Q: The target is a type II toxin-antitoxin system RelE/ParE family toxin from Cryosericum.

Target sequence: MRVLVKDSVYKDLLGLEKDRKRQGVLLDAAIQGISEQHSGAIKKLKGGLKNYYRLELGNIRVIYYRRGDEAIIVRIGNRKDVYR

Starting antibody Fv: VH: QVQLTESGPGLVAPSQSLSITCTVSGFSLTNYAVHWVRQPPGKGLEWLVVIYIRGRTYYNSALKSRLSISKDNSKSQVFLKMNSLQTDDTAMYYCARGYAMDYWGQGTTLTVSS VL: DIELTQSPATLSVTPGDSVSLSCRASQSIGGFLHWYQQKSHESPRLLIKYDTSLESGIPSRFSGSGSGTDFTLSINSVETEDFGMYFCQQSSNFPFTFGGGTKLEIK

Predicted structure:
């Protein structure tokens, strides 16, 4: 599965982690978690958000959109902030 | 069926190099990360390195100057090289699949001795 | 590096006992904590990922809990097949690190 990242995610990472190396590590973890599809809690989002999914990585939530063989990460944040 | 199998030289003299291969089946290296982890006899586990699906690598900083990892997606193989071996590099060497290391190989023993 | 301290080092129990194994991190790791079992002469086996998520095929008597720096693996009603070593591992920051392990042994 090809994983793409929207520009908004880089801003999310700044708010989540101040160290640039840590930001990269976290983004790579999100990409791996989506590509592997079987690890952690992946949940389909409700409320008219068709083809949107949530990956849980400890206290971090990753929101992505599924389009054929592609997944597009649209948000990343801690569980209380990712929906804002 | 997910499998990982390590193969290596077994016995190596000090100052030489280690080359070991992890051959995988039941999954694609384009979809899963692979780690190398070692365990000295009777001791705990030490994480060495990971290679991610897009080729990004992260090394244990204590060993980074001596380690390299690479892979061949088409051959389903991951390669570990370690230079300048010493006797305290004697350990069981494992490869493990996935960010959370959900499947492990059986391991291959490396003994570093004169 | 993030140090993981496991306690106790050895835990002697009778089959049927319920037990808890502790793992404490030297800094907050945000639930990026995984638990492995290793039996004698075997490879490690993933039990719990991301603090609380039970891996497929692992019996429900295993559970994980905790937060921040303080994590617990619980085994409800230990079975004879459960004896062996247990390791925690963090993936919050590189290098990834393992705890020193807890040996679960028959009393």
């Amino acid at each position: 599965m090809r994983v793409l990242v929207k520009d908004s995610v880089y801003k999310d990472l700044l708010g989540l982690e101040k160290d640039r190396k840590r930001q990269g590590v976290l983004l790579d973890a999100a990409i791996q978690g989506i590509s592997e599809q079987h690890s952690g809690a992946i949940k389909k989002l409700k409320g008219g958000l068709k083809n949107y999914y949530r990956l849980e990585l400890g206290n971090i939530r990753v929101i992505y959109y599924r389009r054929g063989d592609e997944a597009i990460i649209v948000r990343i944040g801690n569980r209380k902030d990712v929906y804002r | 069926q997910v499998q990982l199998t390590e193969s290596g030289p077994g016995l190596v003299a000090p100052s030489q190099s280690l080359s070991i291969t992890c051959t995988v089946s039941g999954f694609s290296l384009t979809n899963y990360a692979v780690h190398w982890v070692r365990q000295p006899p009777g001791k705990g586990l030490e994480w060495l390195v990971v290679i991610y699906i897009r080729g990004r690598t992260y090394y244990n900083s204590a060993l980074k100057s001596r380690l390299s990892i690479s892979k061949d997606n088409s051959k389903s193989q991951v390669f570990l090289k370690m230079n300048s071996l010493q006797t305290d590099d004697t350990a069981m060497y494992y490869c493990a699949r996935g960010y959370a290391m959900d499947y492990w190989g059986q391991g291959t023993t490396l003994t570093v001795s004169s | 590096d993030i140090e993981l301290t496991q306690s106790p080092a050895t835990l002697s129990v009778t089959p049927g006992d319920s037990v808890s194994l502790s793992c404490r991190a030297s800094q907050s790791i945000g639930g990026f904590l995984h638990w492995y079992q290793q039996k004698s002469h075997e490879s490690p086996r993933l039990l719990i990922k991301y603090d609380t998520s039970l891996e497929s095929g692992i019996p429900s008597r295993f559970s994980g809990s905790g937060s921040g720096t303080d994590f617990t693996l619980s085994i409800n009603s230990v079975e004879t097949e459960d004896f062996g070593m247990y390791f925690c591992q963090q993936s919050s920051n590189f290098p990834f690190t393992f705890g020193g392990g807890t040996k679960l042994e028959i009393k």

A: All structures and binding changes here are computed predictions, not measurements.

Q: Numbering each chain sequentially, what does R to K at heavy-chain position 54 do?

A: Predicted binding is unchanged. Arginine rests against target I31, whereas lysine only grazes target V3, so that CDR-H2 contact seems dispensable. The starting design remains the baseline.

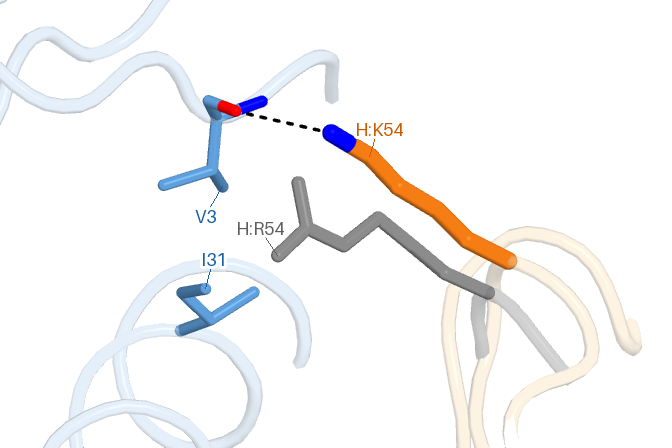
Heavy-chain R to K at position 54 near target V3 and I31, with the old side chain gray, the new one orange and target residues blue. Only one of the repeated predictions is pictured each time, with dashes for its possible hydrogen bonds; the discussion ignores those that don't recur across predictions.

Q: What about heavy-chain N to F at position 31 and Y to D at 99, with light-chain S to Y at 92?

A: Computed binding goes down sharply, and the model cannot place the antibody reliably. The original residues make backbone hydrogen bonds to target S35, E36 and R22, respectively, and heavy-chain Y99 also lies against target A29. No single mutation can be blamed.

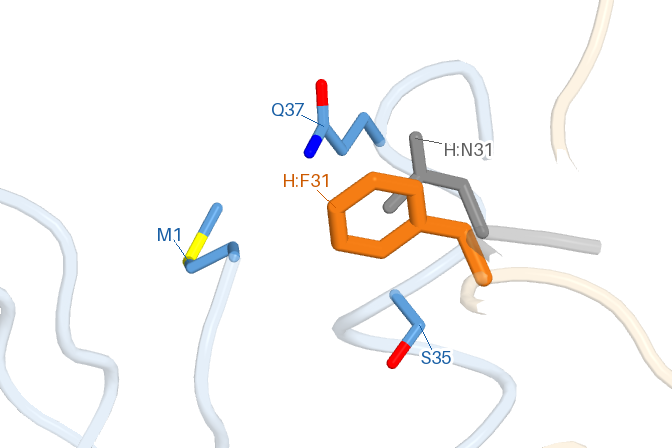
Heavy-chain N to F at position 31, with target M1, S35 and Q37.

Q: And F to A at light-chain position 32?

A: It is predicted to be deleterious. This CDR-L1 ring sits against target L57 and I60, while alanine makes no lasting contact. A methyl group is probably too short to cover that hydrophobic patch.

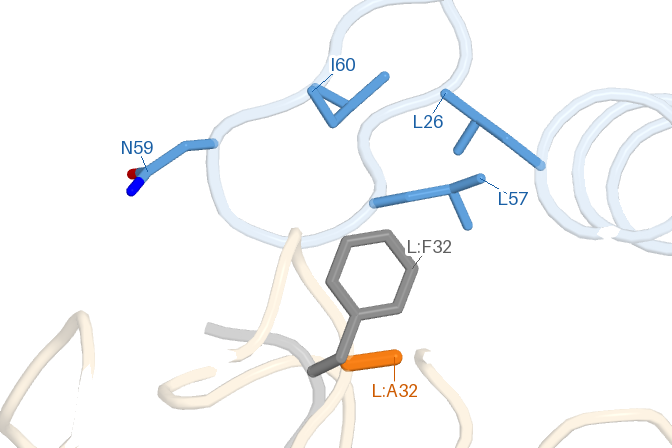
Light-chain F to A at position 32, with target L26, L57, N59 and I60.

Q: How does R to H at heavy-chain position 56 fare?

A: Predicted binding is greatly reduced. The CDR-H2 arginine forms a salt bridge with target D28, and the variant's placement is uncertain. Histidine, shorter and mostly uncharged, is probably a poor partner for that carboxylate.

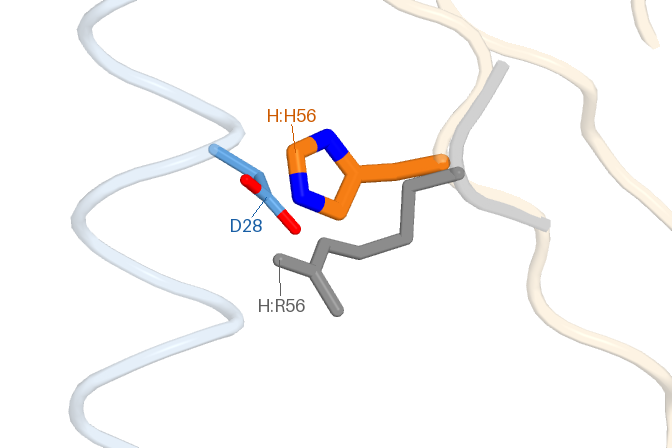
Heavy-chain R to H at position 56, overlaid on the earlier pose, with target D28.

Q: What follows from heavy-chain T to I at position 30 and Y to F at 58?

A: Computed binding goes down. Either residue at 30 only brushes target S35. Heavy-chain Y58 lies against target V25 and D28 and hydrogen-bonds to the latter, while phenylalanine hardly reaches D28. The missing hydroxyl is a plausible cause, though it is not tested alone.

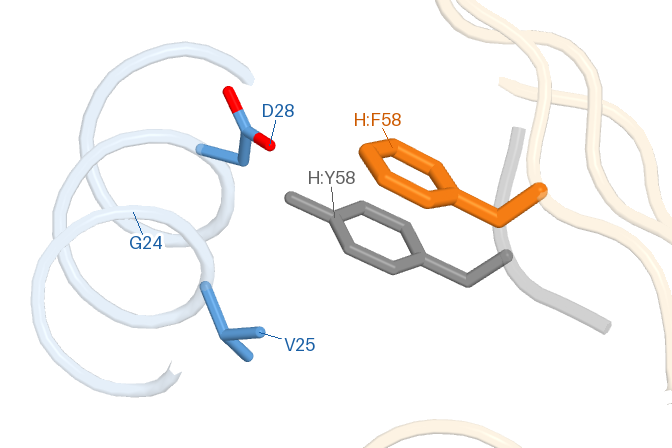
Heavy-chain Y to F at position 58, with target G24, V25 and D28.

Q: What does F to E at light-chain position 94 do?

A: It is predicted to be strongly deleterious, and no dependable pose emerges. The CDR-L3 ring covers target V25. Glutamate would put a charge against that nonpolar side chain and might also repel target D28.

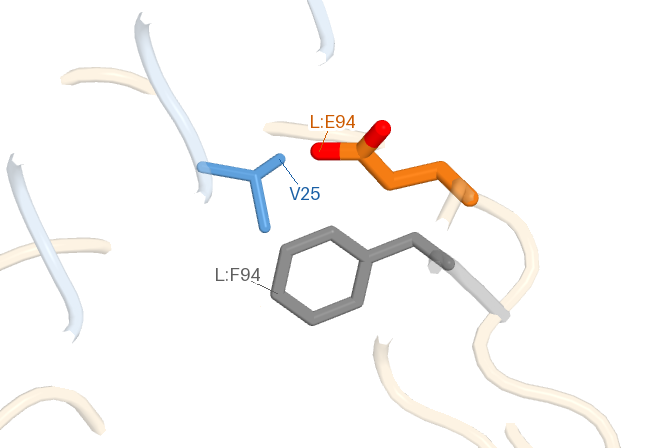
Light-chain F to E at position 94, with target V25.

Q: And G to L at light-chain position 30?

A: Predicted binding is improved, making this the baseline. Glycine's backbone hydrogen bond to target N59 gives way to leucine resting on target I60. Light-chain F32 gains target L26 and A29, and the light-chain S28 backbone bonds to target R22, although heavy-chain Y58 loses target V25. Fuller coverage of the hydrophobic patch probably outweighs the losses.

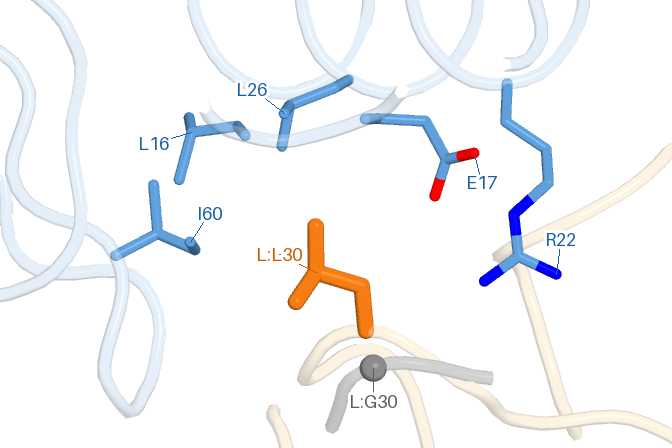
Light-chain G to L at position 30, with the old binder overlaid on the new pose and target L16, E17, R22, L26 and I60.

Q: What about heavy-chain G to S at position 98 with light-chain F to Y at 94?

A: Computed binding goes up, and both mutations join the baseline. Tyrosine keeps the contact with target V25 and adds a hydrogen bond to target D28, while serine, like glycine, only skims target E36. Heavy-chain I53 gains target S35, and light-chain S92 loses its bond to target R22. The hydroxyl reaching D28 is the likelier contributor, but the pair is not separated.

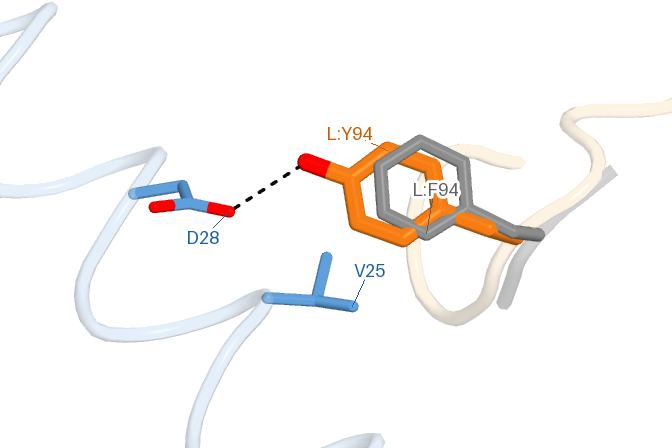
Light-chain F to Y at position 94, with target V25 and D28.

Q: How does a round with heavy-chain A to N at position 33, plus light-chain S to T at 92 and Y to F at 94, turn out?

A: Predicted binding is heavily reduced, with no trustworthy pose. In the baseline, the heavy-chain A33 backbone bonds to target E36, while light-chain S92 just grazes target R22 and V25. Phenylalanine at 94 cannot bond to target D28, but earlier designs accommodate it, so suspicion leans toward the other mutations.

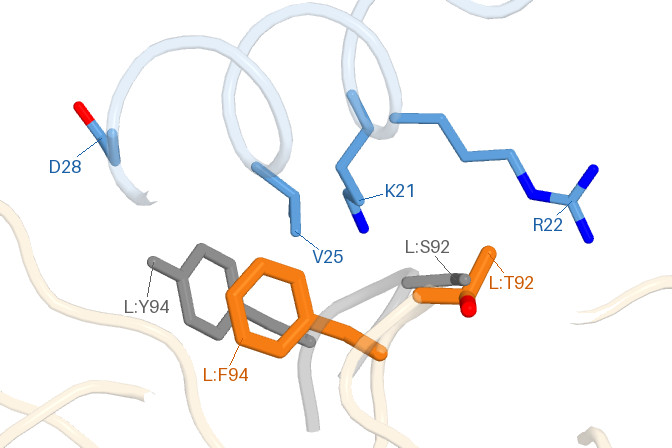
Light-chain Y to F at position 94 and S to T at 92, with target K21, R22, V25 and D28.

Q: What about heavy-chain Y to F at position 32 and Y to W at 99, with light-chain F to M at 32?

A: The combination is predicted to be neutral, so the baseline stays. Heavy-chain F32 still leans on target E36 but loses the bond to its backbone. Tryptophan in CDR-H3 adds target V25 and D28 to A29 and Q32, while methionine keeps target A29 and loses L26 and L57. Gains and losses may cancel.

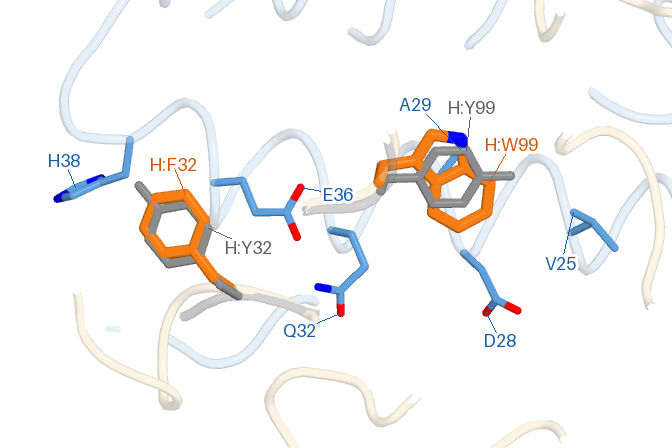
Heavy-chain Y to W at position 99 and Y to F at 32, with target V25, D28, A29, Q32, E36 and H38.

Q: And heavy-chain Y to L at position 52 with S to G at 98?

A: Predicted binding is essentially unchanged, and neither is kept. Leucine lies against target D28 and Q32 as tyrosine does, and position 98 stays at the fringe of target E36. Neither the ring nor the serine appears essential.

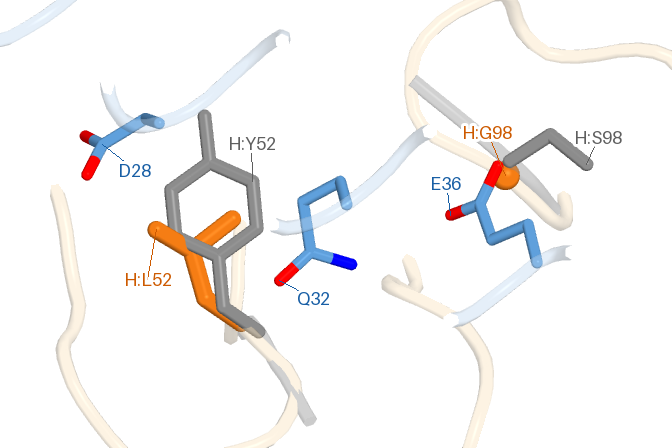
Heavy-chain Y to L at position 52 and S to G at 98, with target D28, Q32 and E36.

Q: What happens with heavy-chain A to N at position 33 and light-chain Y to H at 94?

A: Computed binding goes down steeply. Asparagine presses on target Q32 and loses the backbone bond to E36, while the backbone bonds from heavy-chain N31 and I53 to target S35 and Q32 also disappear. Histidine scarcely meets target V25 and makes no bond to D28. New bonds to target E36 and R22 evidently do not compensate. Asparagine may crowd the helix, though it never appears alone.

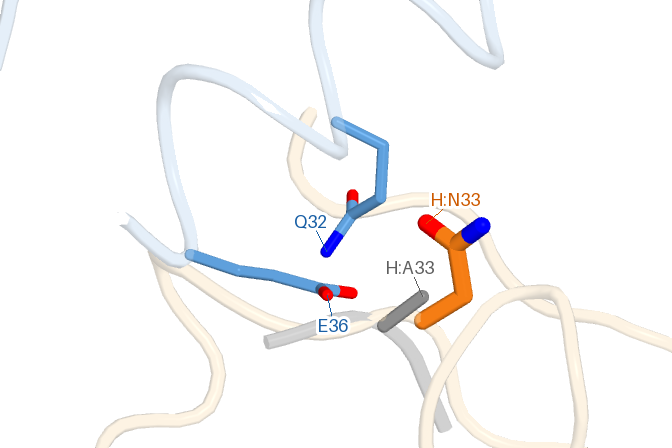
Heavy-chain A to N at position 33, with target Q32 and E36.

Q: What if heavy-chain Y to F at position 32 and Y to W at 99 accompany light-chain N to G at 93?

A: Predicted binding is unchanged, as is the baseline. Tryptophan again spreads across the target helix, and phenylalanine again loses the bond to the target E36 backbone. Glycine gives up asparagine's contact with target R22. Broader contact at 99 brings no net gain in either combination.

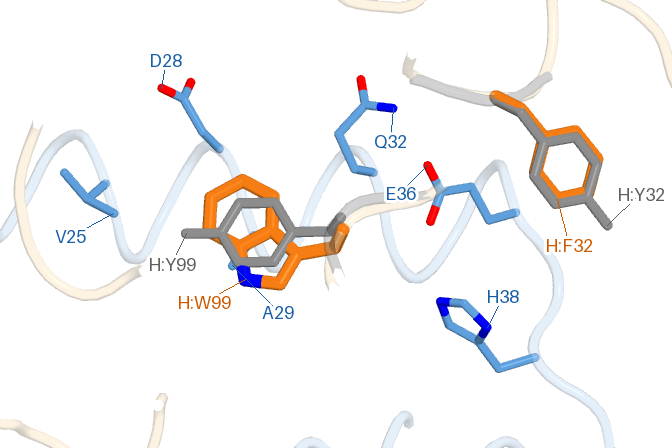
Heavy-chain Y to W at position 99 and Y to F at 32, with target V25, D28, A29, Q32, E36 and H38.

Q: And heavy-chain A to G at position 33 with light-chain Y to V at 94?

A: The pair is predicted to be deleterious. Glycine loses the backbone bond to target E36, and valine hardly reaches target V25 and cannot bond to D28. Heavy-chain Y58 gains those two residues, but heavy-chain Y99 slips off target A29 and Q32. Both replacements may be too small.

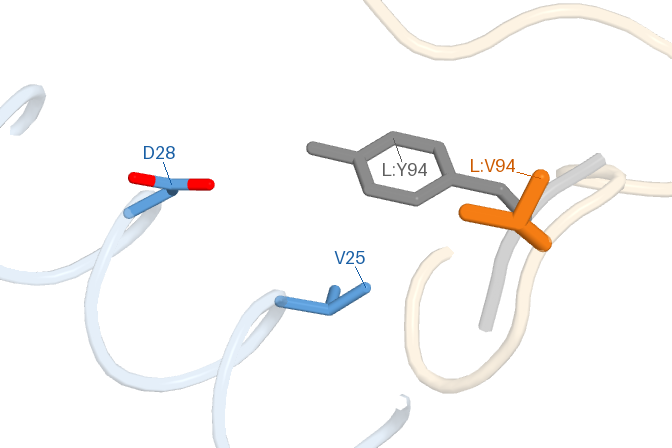
Light-chain Y to V at position 94, with target V25 and D28.

Q: What does Y to E at heavy-chain position 99 do?

A: Predicted binding is drastically reduced, and the pose becomes unreliable. Tyrosine covers target A29 and Q32 while its backbone bonds to E36. Glutamate removes the ring and probably brings negative charge too close to target D28 and E36, consistent with the earlier round containing aspartate here.

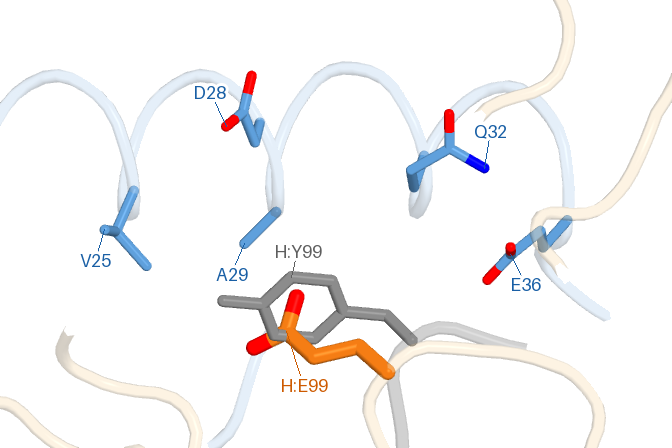
Heavy-chain Y to E at position 99, overlaid on the earlier pose, with target V25, D28, A29, Q32 and E36.

Q: What about heavy-chain Y to F at position 32, Y to L at 52 and Y to F at 99?

A: Computed binding goes up, and all three enter the baseline. Heavy-chain F99 adds target D28 to tyrosine's contacts, L52 still meets target D28 and Q32, and F32 rests on target E36 without the hydrogen bond. Heavy-chain I53 trades target S35 for I31. Burying fewer hydroxyls may help, but no mutation is isolated.

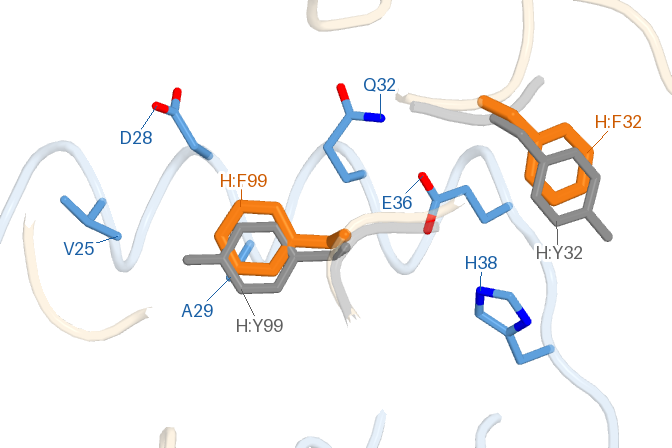
Heavy-chain Y to F at positions 99 and 32, with target V25, D28, A29, Q32, E36 and H38.

Q: Which design is best overall?

A: That one, with predicted binding greatly improved over the start and a confidently modelled interface. It carries heavy-chain F32, L52, S98 and F99, and light-chain L30 and Y94.

Final sequence: VH: QVQLTESGPGLVAPSQSLSITCTVSGFSLTNFAVHWVRQPPGKGLEWLVVILIRGRTYYNSALKSRLSISKDNSKSQVFLKMNSLQTDDTAMYYCARSFAMDYWGQGTTLTVSS VL: DIELTQSPATLSVTPGDSVSLSCRASQSILGFLHWYQQKSHESPRLLIKYDTSLESGIPSRFSGSGSGTDFTLSINSVETEDFGMYFCQQSSNYPFTFGGGTKLEIK

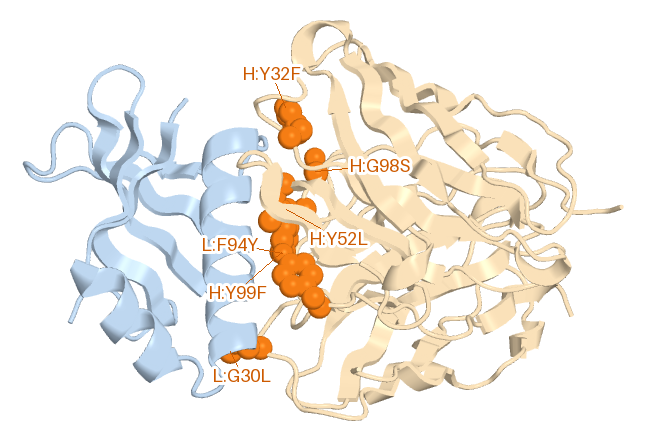
The final complex, with the target pale blue, the binder pale orange and side chains that differ from the start as orange spheres.

Q: What does this target want from a binder?

A: The predictions favor close coverage of the helical face from target V25 to E36. Backbone bonds from heavy-chain positions 31, 33, 53 and 99 hold target S35, E36 and Q32. Alanine suits heavy-chain position 33, and an aromatic ring suits 99, with phenylalanine there and at 32, and leucine at 52, in the best design.

On the light chain, they favor sizeable hydrophobic residues at 30 and 32, near target L26 and A29, with Y50 against target L57. Tyrosine at 94 both covers target V25 and bonds to D28. Heavy-chain R56 and Y58 seem worth keeping, although their bonds to target D28 are not evident in the final model.

They disfavor acidic residues at heavy-chain 99 or light-chain 94, histidine at heavy-chain 56, alanine at light-chain 32 and, less certainly, asparagine or glycine at heavy-chain 33.